Interviewer: The target is a MaoC/PaaZ C-terminal domain-containing protein from Alicyclobacillus fastidiosus, possibly just one domain of it: MRFHEYAVGTVYVTPTVIVPLEEIIAFAEQYDPQYFHVDEEKAKRGLFGGIVASGMHSVALLNAQWVKMGYFGDDILGGLGIEVSWSRPVYPGDEIYGEFQIAEKTKSPGGNAGVVTVELTGKKSDHKAFCQASMRVLVRV

The starting minibinder is: SEREKERKKLLKELEELQDELDKLPEEGKKAPLHTPEGQKKYYELRAKQKETNRKIHQAYVALAEL

Predicted complex (target, then binder):
């Protein structure tokens, strides 16, 4: 979608994905090898009482679903920034989905590009949120 | 024990903060987001979201100290 096609206030809902233990460990061994993401015995003694998904993994899963929905397509020029806060852990076997809202859009001074702000709320199958993110992307006019 | 009583208190506080955070997007829907009033509300609710998350993180810090 080009800049003018985004409607501020529109919410897109991703498909639900399951976060299996094996995938949690595989991702974390490569990208975030904290003991509470990879070692079941140590994680049991940790703050979360067991293995939890890396917060970066859960956001990446939802972002992948969002990108696959195809709204940015070839009209995205690049990511400018992302800010994330996590409010609940994600446990193995949890089902998660994302709500992506078009929160703001601002055309560049030259009028040849635009910045779209997308607010992500990551939710579990009971609709409780586990993360909140703000993403700024540059798109074609 | 006193430690277990404090843990239970912190876990309850944590749950209340998480539920409060979950409700913030619903409060923002009272004004259409594409309007100037909706945009002002959006920034106000973003600030509330950040403060509530700060309190959630402080509760996790307190739990870790037990």
């Amino acid at each position: 979608m080009r800049f003018h096609e985004y409607a501020v206030g529109t919410v897109y809902v991703t498909p639900t994905v399951i976060v299996p233990l094996e995938e949690i460990i595989a991702f974390a061994e490569q990208y975030d090898p904290q003991y509470f993401h990879v070692d079941e015995e140590k994680a049991k003694r940790g703050l979360f009482g067991g293995i939890v998904a890396s917060g970066m993994h859960s956001v990446a899963l939802l972002n992948a679903q969002w990108v696959k929905m195809g709204y940015f397509g070839d009209d995205i020029l690049g990511g400018l920034g992302i800010e994330v806060s996590w409010s609940r852990p994600v446990y193995p076997g949890d089902e998660i989905y994302g709500e992506f809202q078009i929160a703001e859009k601002t055309k560049s001074p030259g009028g040849n590009a635009g910045v779209v702000t997308v607010e992500l709320t990551g939710k579990k199958s009971d609709h409780k949120a586990f993360c909140q993110a703000s993403m700024r992307v540059l798109v074609r006019v | 024990s006193e430690r277990e009583k404090e843990r239970k208190k912190l876990l309850k506080e944590l749950e209340e903060l998480q539920d409060e955070l979950d409700k913030l997007p619903e409060e923002g829907k009272k004004a259409p987001l594409h309007t100037p009033e909706g945009q002002k509300k959006y920034y106000e609710l973003r600030a509330k979201q950040k403060e509530t998350n700060r309190k959630i993180h402080q509760a996790y810090v307190a739990l870790a100290e037990l």

Designer: Every structure and binding outcome here comes from computation rather than experiment.

Interviewer: What does valine in place of the binder's Leu63 do to the strength of the complex?

Designer: Nothing notable is predicted. On helix 2, leucine only grazes the target's Leu47. Valine rests against it more fully, without evident benefit, so the starting design remains the baseline.

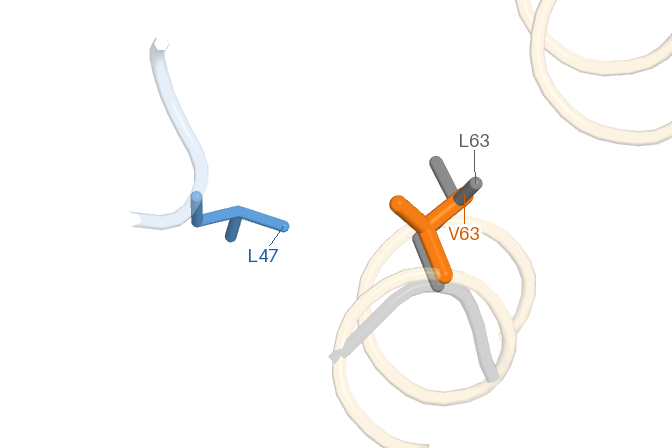
Valine in place of Leu63 near Leu47, with the old side chain gray, the new one orange and target residues blue. In every panel, a dashed line is a polar contact in that particular model; the text follows the consensus of the predictions, so the two can differ.

Interviewer: Would methionine in place of Leu33, lysine in place of His34, phenylalanine in place of Tyr42 and alanine in place of Leu63 tighten or loosen the grip?

Designer: Loosen it, in the prediction, and the mutant cannot be placed reliably. In the baseline, loop residues Leu33 and His34 cover the target's Val8, while Tyr42 hydrogen-bonds to its Glu119. Phenylalanine lacks the hydroxyl for that bond, but no edit can be singled out.

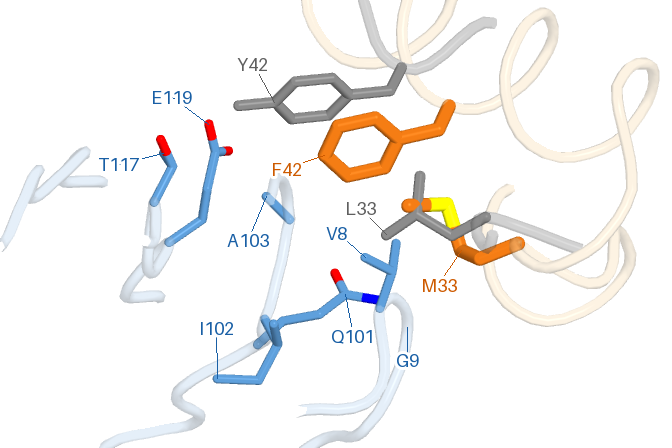
Methionine in place of Leu33 and phenylalanine in place of Tyr42, with target Val8, Ala103 and Glu119.

Interviewer: What is the expected outcome of aspartate in place of Glu26, glutamate in place of Lys30, serine in place of Gln49 and methionine in place of Asn53?

Designer: Probably improved binding, and this mutant becomes the baseline. On helix 2, Asn53 touched the target's Ser85 and hydrogen-bonded to Gln132; methionine stretches across both, plus Trp86 and Ser87. That broader cover may help, though the edits share the credit. Ser49 hardly reaches Gln132, and positions 26 and 30 make no lasting contact. The binder's Tyr60 gains a hydrogen bond to the target's Ser87 backbone, while salt bridges from Arg46 to target Glu119 and Lys50 to target Glu83 disappear.

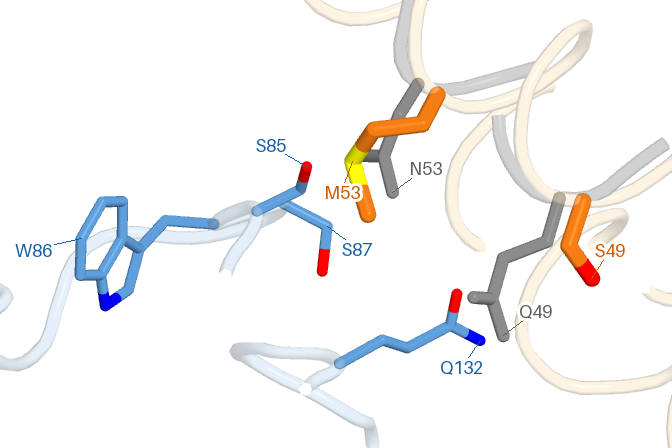
Methionine in place of Asn53 and serine in place of Gln49, with target Ser85, Trp86, Ser87 and Gln132.

Interviewer: What do glutamate in place of Asp22, glutamine in place of Tyr42, phenylalanine in place of His57 and lysine in place of Leu63 do to the complex?

Designer: They are predicted to weaken it greatly, leaving no trustworthy binding arrangement. The baseline's Asp22 pairs with the target's Arg88, Tyr42 bonds to its Glu119, and His57 to its Trp86 backbone. Phenylalanine cannot make that last hydrogen bond, one of several possible causes.

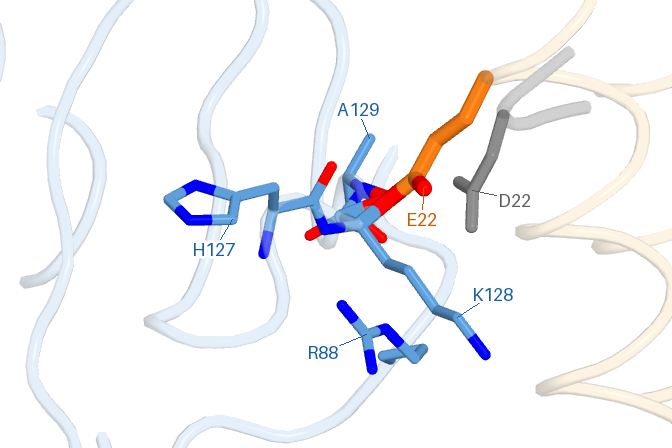
Glutamate in place of Asp22, with target Arg88, Lys128 and Ala129.

Interviewer: Would methionine in place of Leu33 and lysine in place of Arg46 tighten or loosen the grip?

Designer: Tighten it, by the prediction, so both are carried forward. Methionine covers the same target residues as leucine: Val8, Gly9, Gln101 and Ala103. On helix 2, lysine forms a salt bridge with the target's Glu119, whereas arginine paired with Glu83. Either the flexible methionine or the new pairing could be responsible.

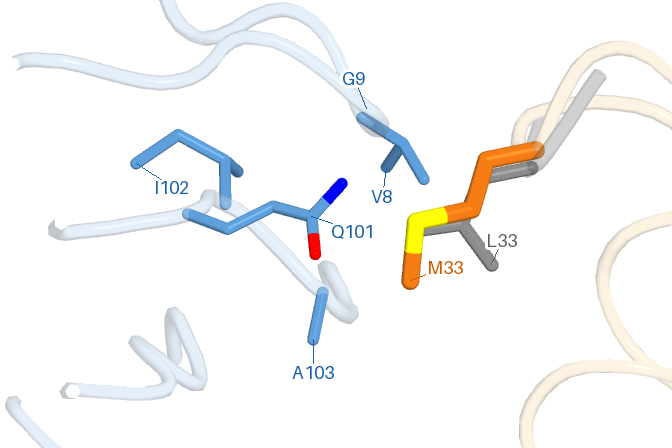
Methionine in place of Leu33, with target Val8, Gly9, Gln101 and Ala103.

Interviewer: What is expected from histidine in place of Gln39 and aspartate in place of Leu63?

Designer: Probably much diminished binding, with no dependable placement. Gln39, on helix 2, hydrogen-bonded to the target's Ala103 backbone. Histidine may not reproduce that, and aspartate would put a charge near the target's greasy Leu47.

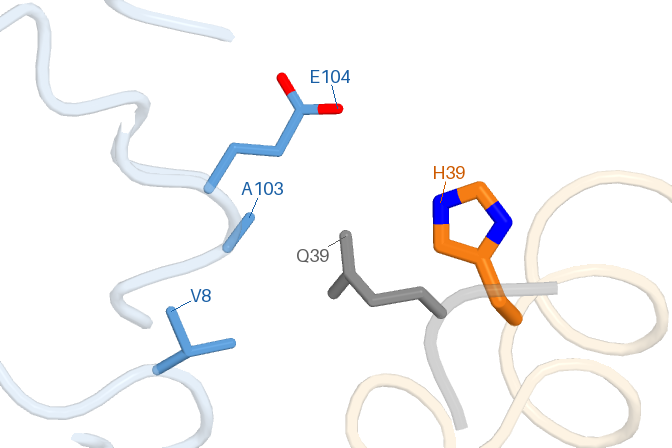
Histidine in place of Gln39, laid onto the earlier design's pose, with target Val8, Ala103 and Glu104.

Interviewer: What does glutamate in place of Ile56 do to the strength of the complex?

Designer: It weakens it sharply in the model, and the binding position becomes uncertain. Isoleucine on helix 2 lies against the target's Ser87. Presumably this spot favors a nonpolar side chain, since a carboxylate pays heavily for shedding water.

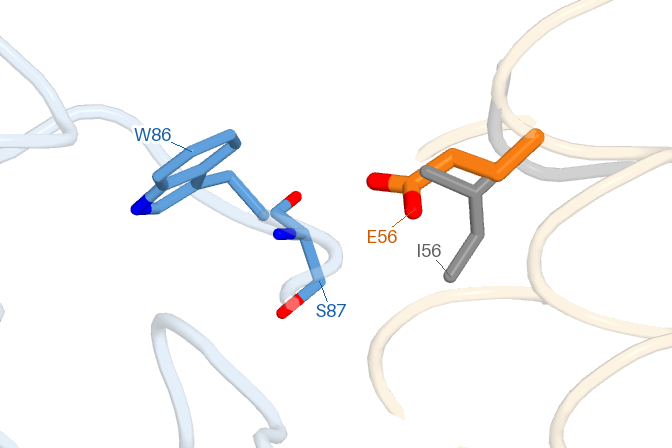
Glutamate in place of Ile56, with target Trp86 and Ser87.

Interviewer: Would leucine in place of Pro25 tighten or loosen the grip?

Designer: Tighten it greatly, the prediction says, giving a new baseline. Proline made no lasting contact, while leucine settles against the target's Gln132 and may also steady helix 1. Nearby, the binder's Asp26 gains a salt bridge to target Lys123, despite approaching the like-charged Glu99, and Lys29 meets target Val11. The binder's Leu21 leaves Gln132 and Met33 leaves Gln101 and Ala103, suggesting a slight reseating.

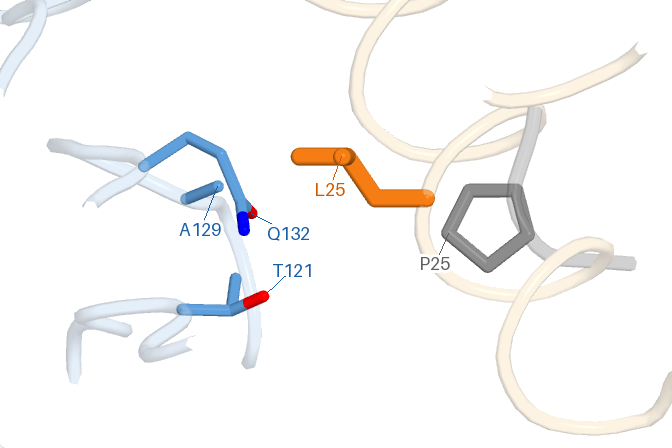
Leucine in place of Pro25, with target Thr121, Ala129 and Gln132.

Interviewer: What is expected from arginine in place of Gln18, glutamate in place of Asp22, aspartate in place of Leu25 and glutamate in place of Asp26?

Designer: Probably diminished binding. Along helix 1, Arg18 keeps the bond to the target's Ser87 backbone but brings positive charge beside its Arg88. Glu22 still pairs with Arg88, though Asp19 stops doing so. Asp25 trades leucine's Gln132 contact for bonds to target Thr121 and Lys123, close to the negative Glu99, and Glu26 loses the Lys123 bridge. Repulsion and lost packing may outweigh the new bonds.

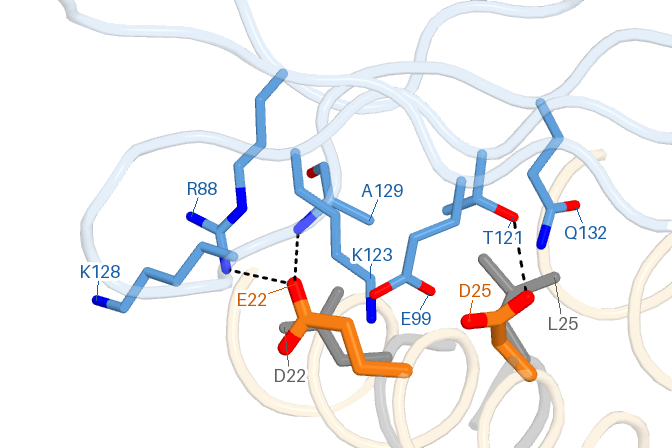
Glutamate in place of Asp22 and aspartate in place of Leu25, with target Arg88, Glu99, Thr121 and Lys123.

Interviewer: What do aspartate in place of Gly28, arginine in place of Lys29, phenylalanine in place of Met33 and glutamate in place of Tyr60 do to the complex?

Designer: They weaken it greatly, as modelled. Arg29 retains lysine's contact with target Val11 and salt bridge to Glu99 but loses its hydrogen bond to Thr121. Glu60 gives up tyrosine's bond to the target's Ser87 backbone. Phe33 adds contact with target Gln101, which position 28 still only brushes. The lost hydrogen bonds are plausible causes, though neither is isolated.

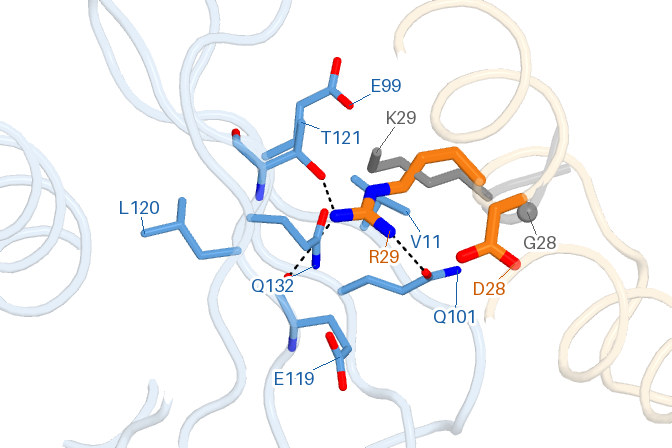
Arginine in place of Lys29 and aspartate in place of Gly28, with target Val11, Glu99, Gln101 and Thr121.

Interviewer: Would arginine in place of Gln39 and glutamine in place of Lys55 tighten or loosen the grip?

Designer: Neither, the model suggests. In this baseline Gln39 no longer holds the target, and neither helix 2 position engages it before or after.

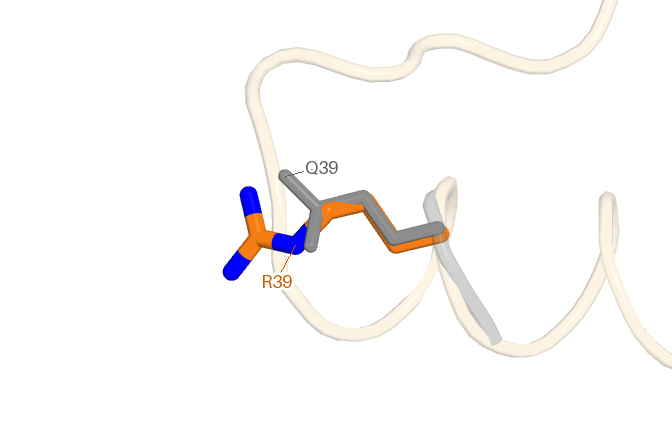
Arginine in place of Gln39, with no target residue close enough to draw.

Interviewer: What is expected from isoleucine in place of Tyr42 and leucine in place of Lys46?

Designer: Probably much diminished binding. Leucine cannot keep lysine's salt bridge to the target's Glu119, and isoleucine loses tyrosine's light contacts. The binder's Tyr43 also loses its hydrogen bond to target Glu104. This acidic patch seems to need polar partners.

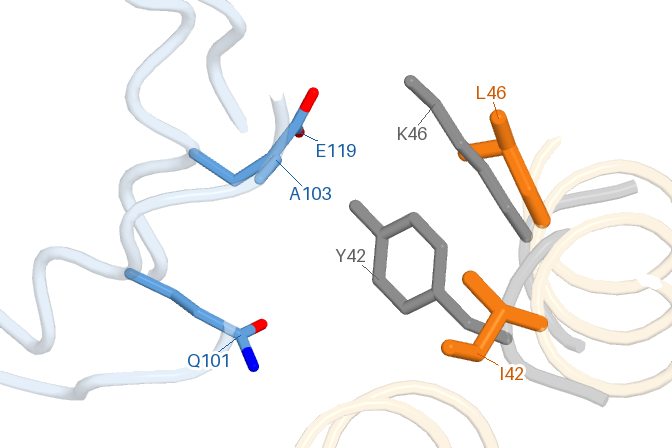
Isoleucine in place of Tyr42 and leucine in place of Lys46, with target Gln101, Ala103 and Glu119.

Interviewer: What does arginine in place of Lys46 do to the strength of the complex?

Designer: Nothing notable is predicted, so lysine stays. Arginine keeps the bridge to target Glu119 and also touches Gln132. Either positive side chain appears to serve here.

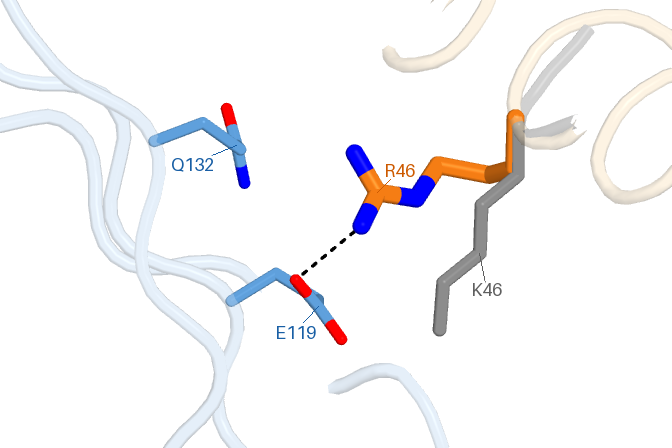
Arginine in place of Lys46, with target Glu119 and Gln132.

Interviewer: Would glycine in place of Pro32 tighten or loosen the grip?

Designer: Neither, in the prediction. This loop position stays off the target, and although neighboring Met33 regains contact with target Ala103, the baseline stands.

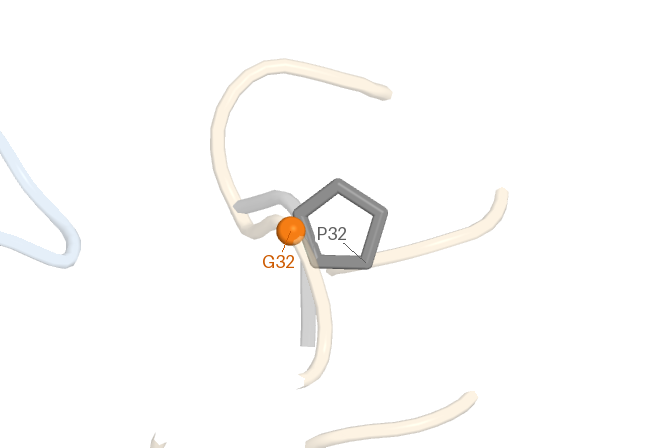
Glycine in place of Pro32, with no target residue close enough to draw.

Interviewer: What is the expected outcome of arginine in place of Gln39 alone?

Designer: Probably unchanged binding. Like glutamine, arginine finds no lasting partner on the target.

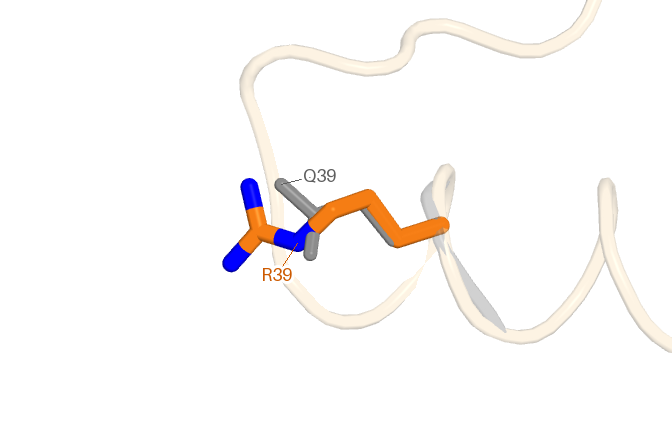
Arginine in place of Gln39, with no target residue near enough to show.

Interviewer: What do alanine in place of Glu15 and arginine in place of Gln39 do to the complex?

Designer: Nothing notable, as computed. Position 15, on helix 1, stays clear of the target either way, and Arg39 merely skims its Val8 and Ala103.

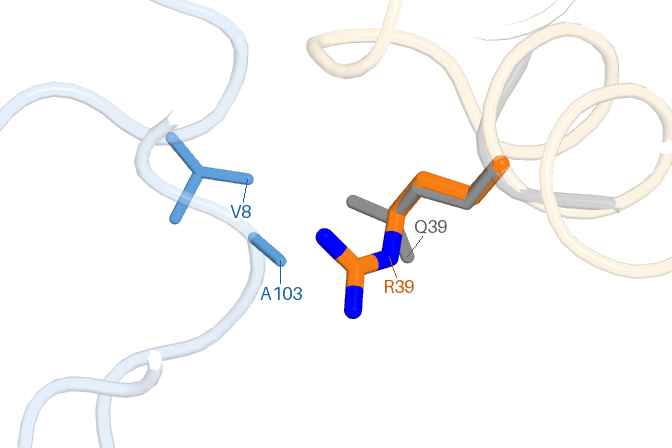
Arginine in place of Gln39, with target Val8 and Ala103.

Interviewer: Would glutamine in place of Asp22 tighten or loosen the grip?

Designer: It is predicted to loosen it greatly. Glutamine keeps the hydrogen bond to the target's Ala129 backbone, adds one to the His127 backbone and touches Lys128, and the binder's Gln18 gains a bond to target Arg88. But the salt bridge from position 22 to Arg88 is gone, and neutral contacts apparently cannot replace it.

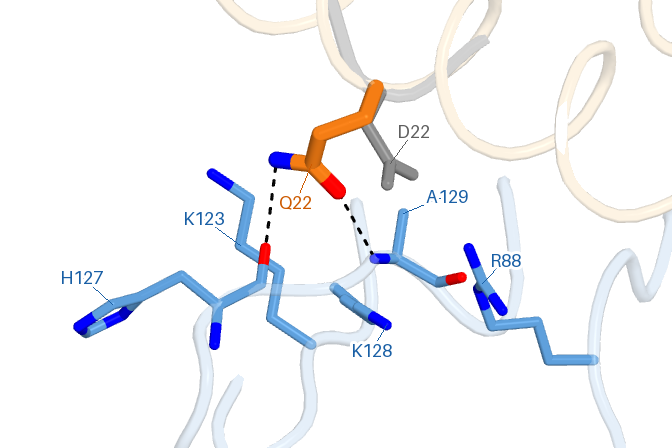
Glutamine in place of Asp22, with target Arg88, His127, Lys128 and Ala129.

Interviewer: What is expected from alanine in place of Glu15 and glutamine in place of Lys48?

Designer: Probably unchanged binding. Neither position holds the target before or after, so the baseline stays.

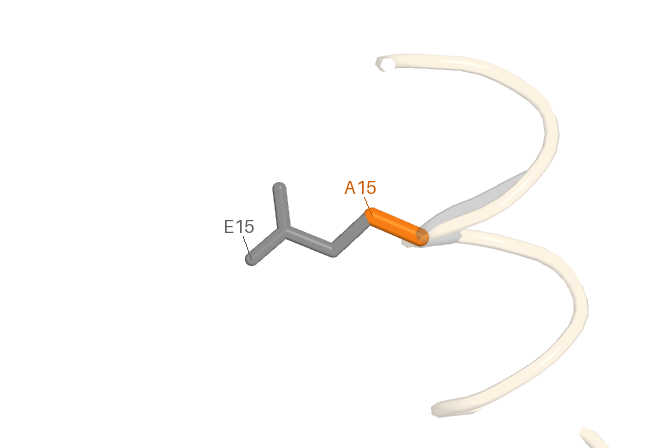
Alanine in place of Glu15, with no target residue close enough to draw.

Interviewer: Which design comes out best?

Designer: The one carrying Leu25, Asp26, Glu30, Met33, Lys46, Ser49 and Met53, predicted to bind far better than the start: SEREKERKKLLKELEELQDELDKLLDEGKEAPMHTPEGQKKYYELKAKSKETMRKIHQAYVALAEL

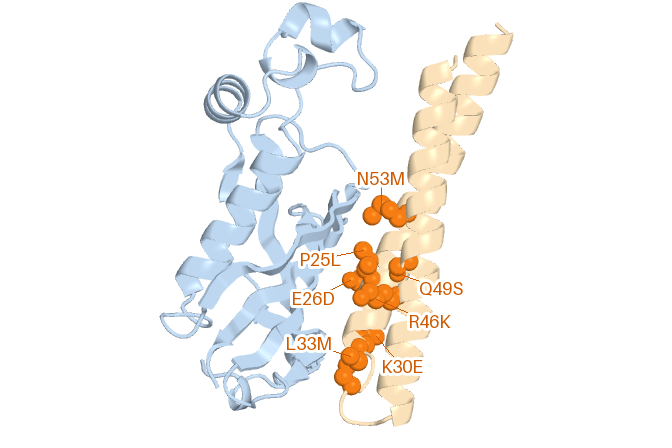
The final complex, target pale blue and binder pale orange, with side chains that differ from the start as orange spheres.

Interviewer: What does this target want from a binder?

Designer: On helix 1, the predictions most clearly favor a negative charge at 22 facing the target's Arg88, and leucine at 25 against its Gln132. Supporting these, Gln18 bonds to the target's Ser87 backbone, and Asp19, Asp26 and Lys29 pair with its Arg88, Lys123 and Glu99 respectively. The loop's Met33 covers target Val8 and Gly9.

On helix 2, they favor nonpolar side chains at 53 and 56 over the target's Ser85 to Ser87 stretch, with His57 and Tyr60 hydrogen-bonding to its backbone. Lysine or arginine at 46 suits target Glu119, and Tyr43 bonds to target Glu104.

They argue against neutralizing Asp22 or putting glutamate at 56. Less certainly, since those edits came in groups, they disfavor positive charge beside the target's Arg88, aspartate at 25, and nonpolar replacements at 42 and 46 together.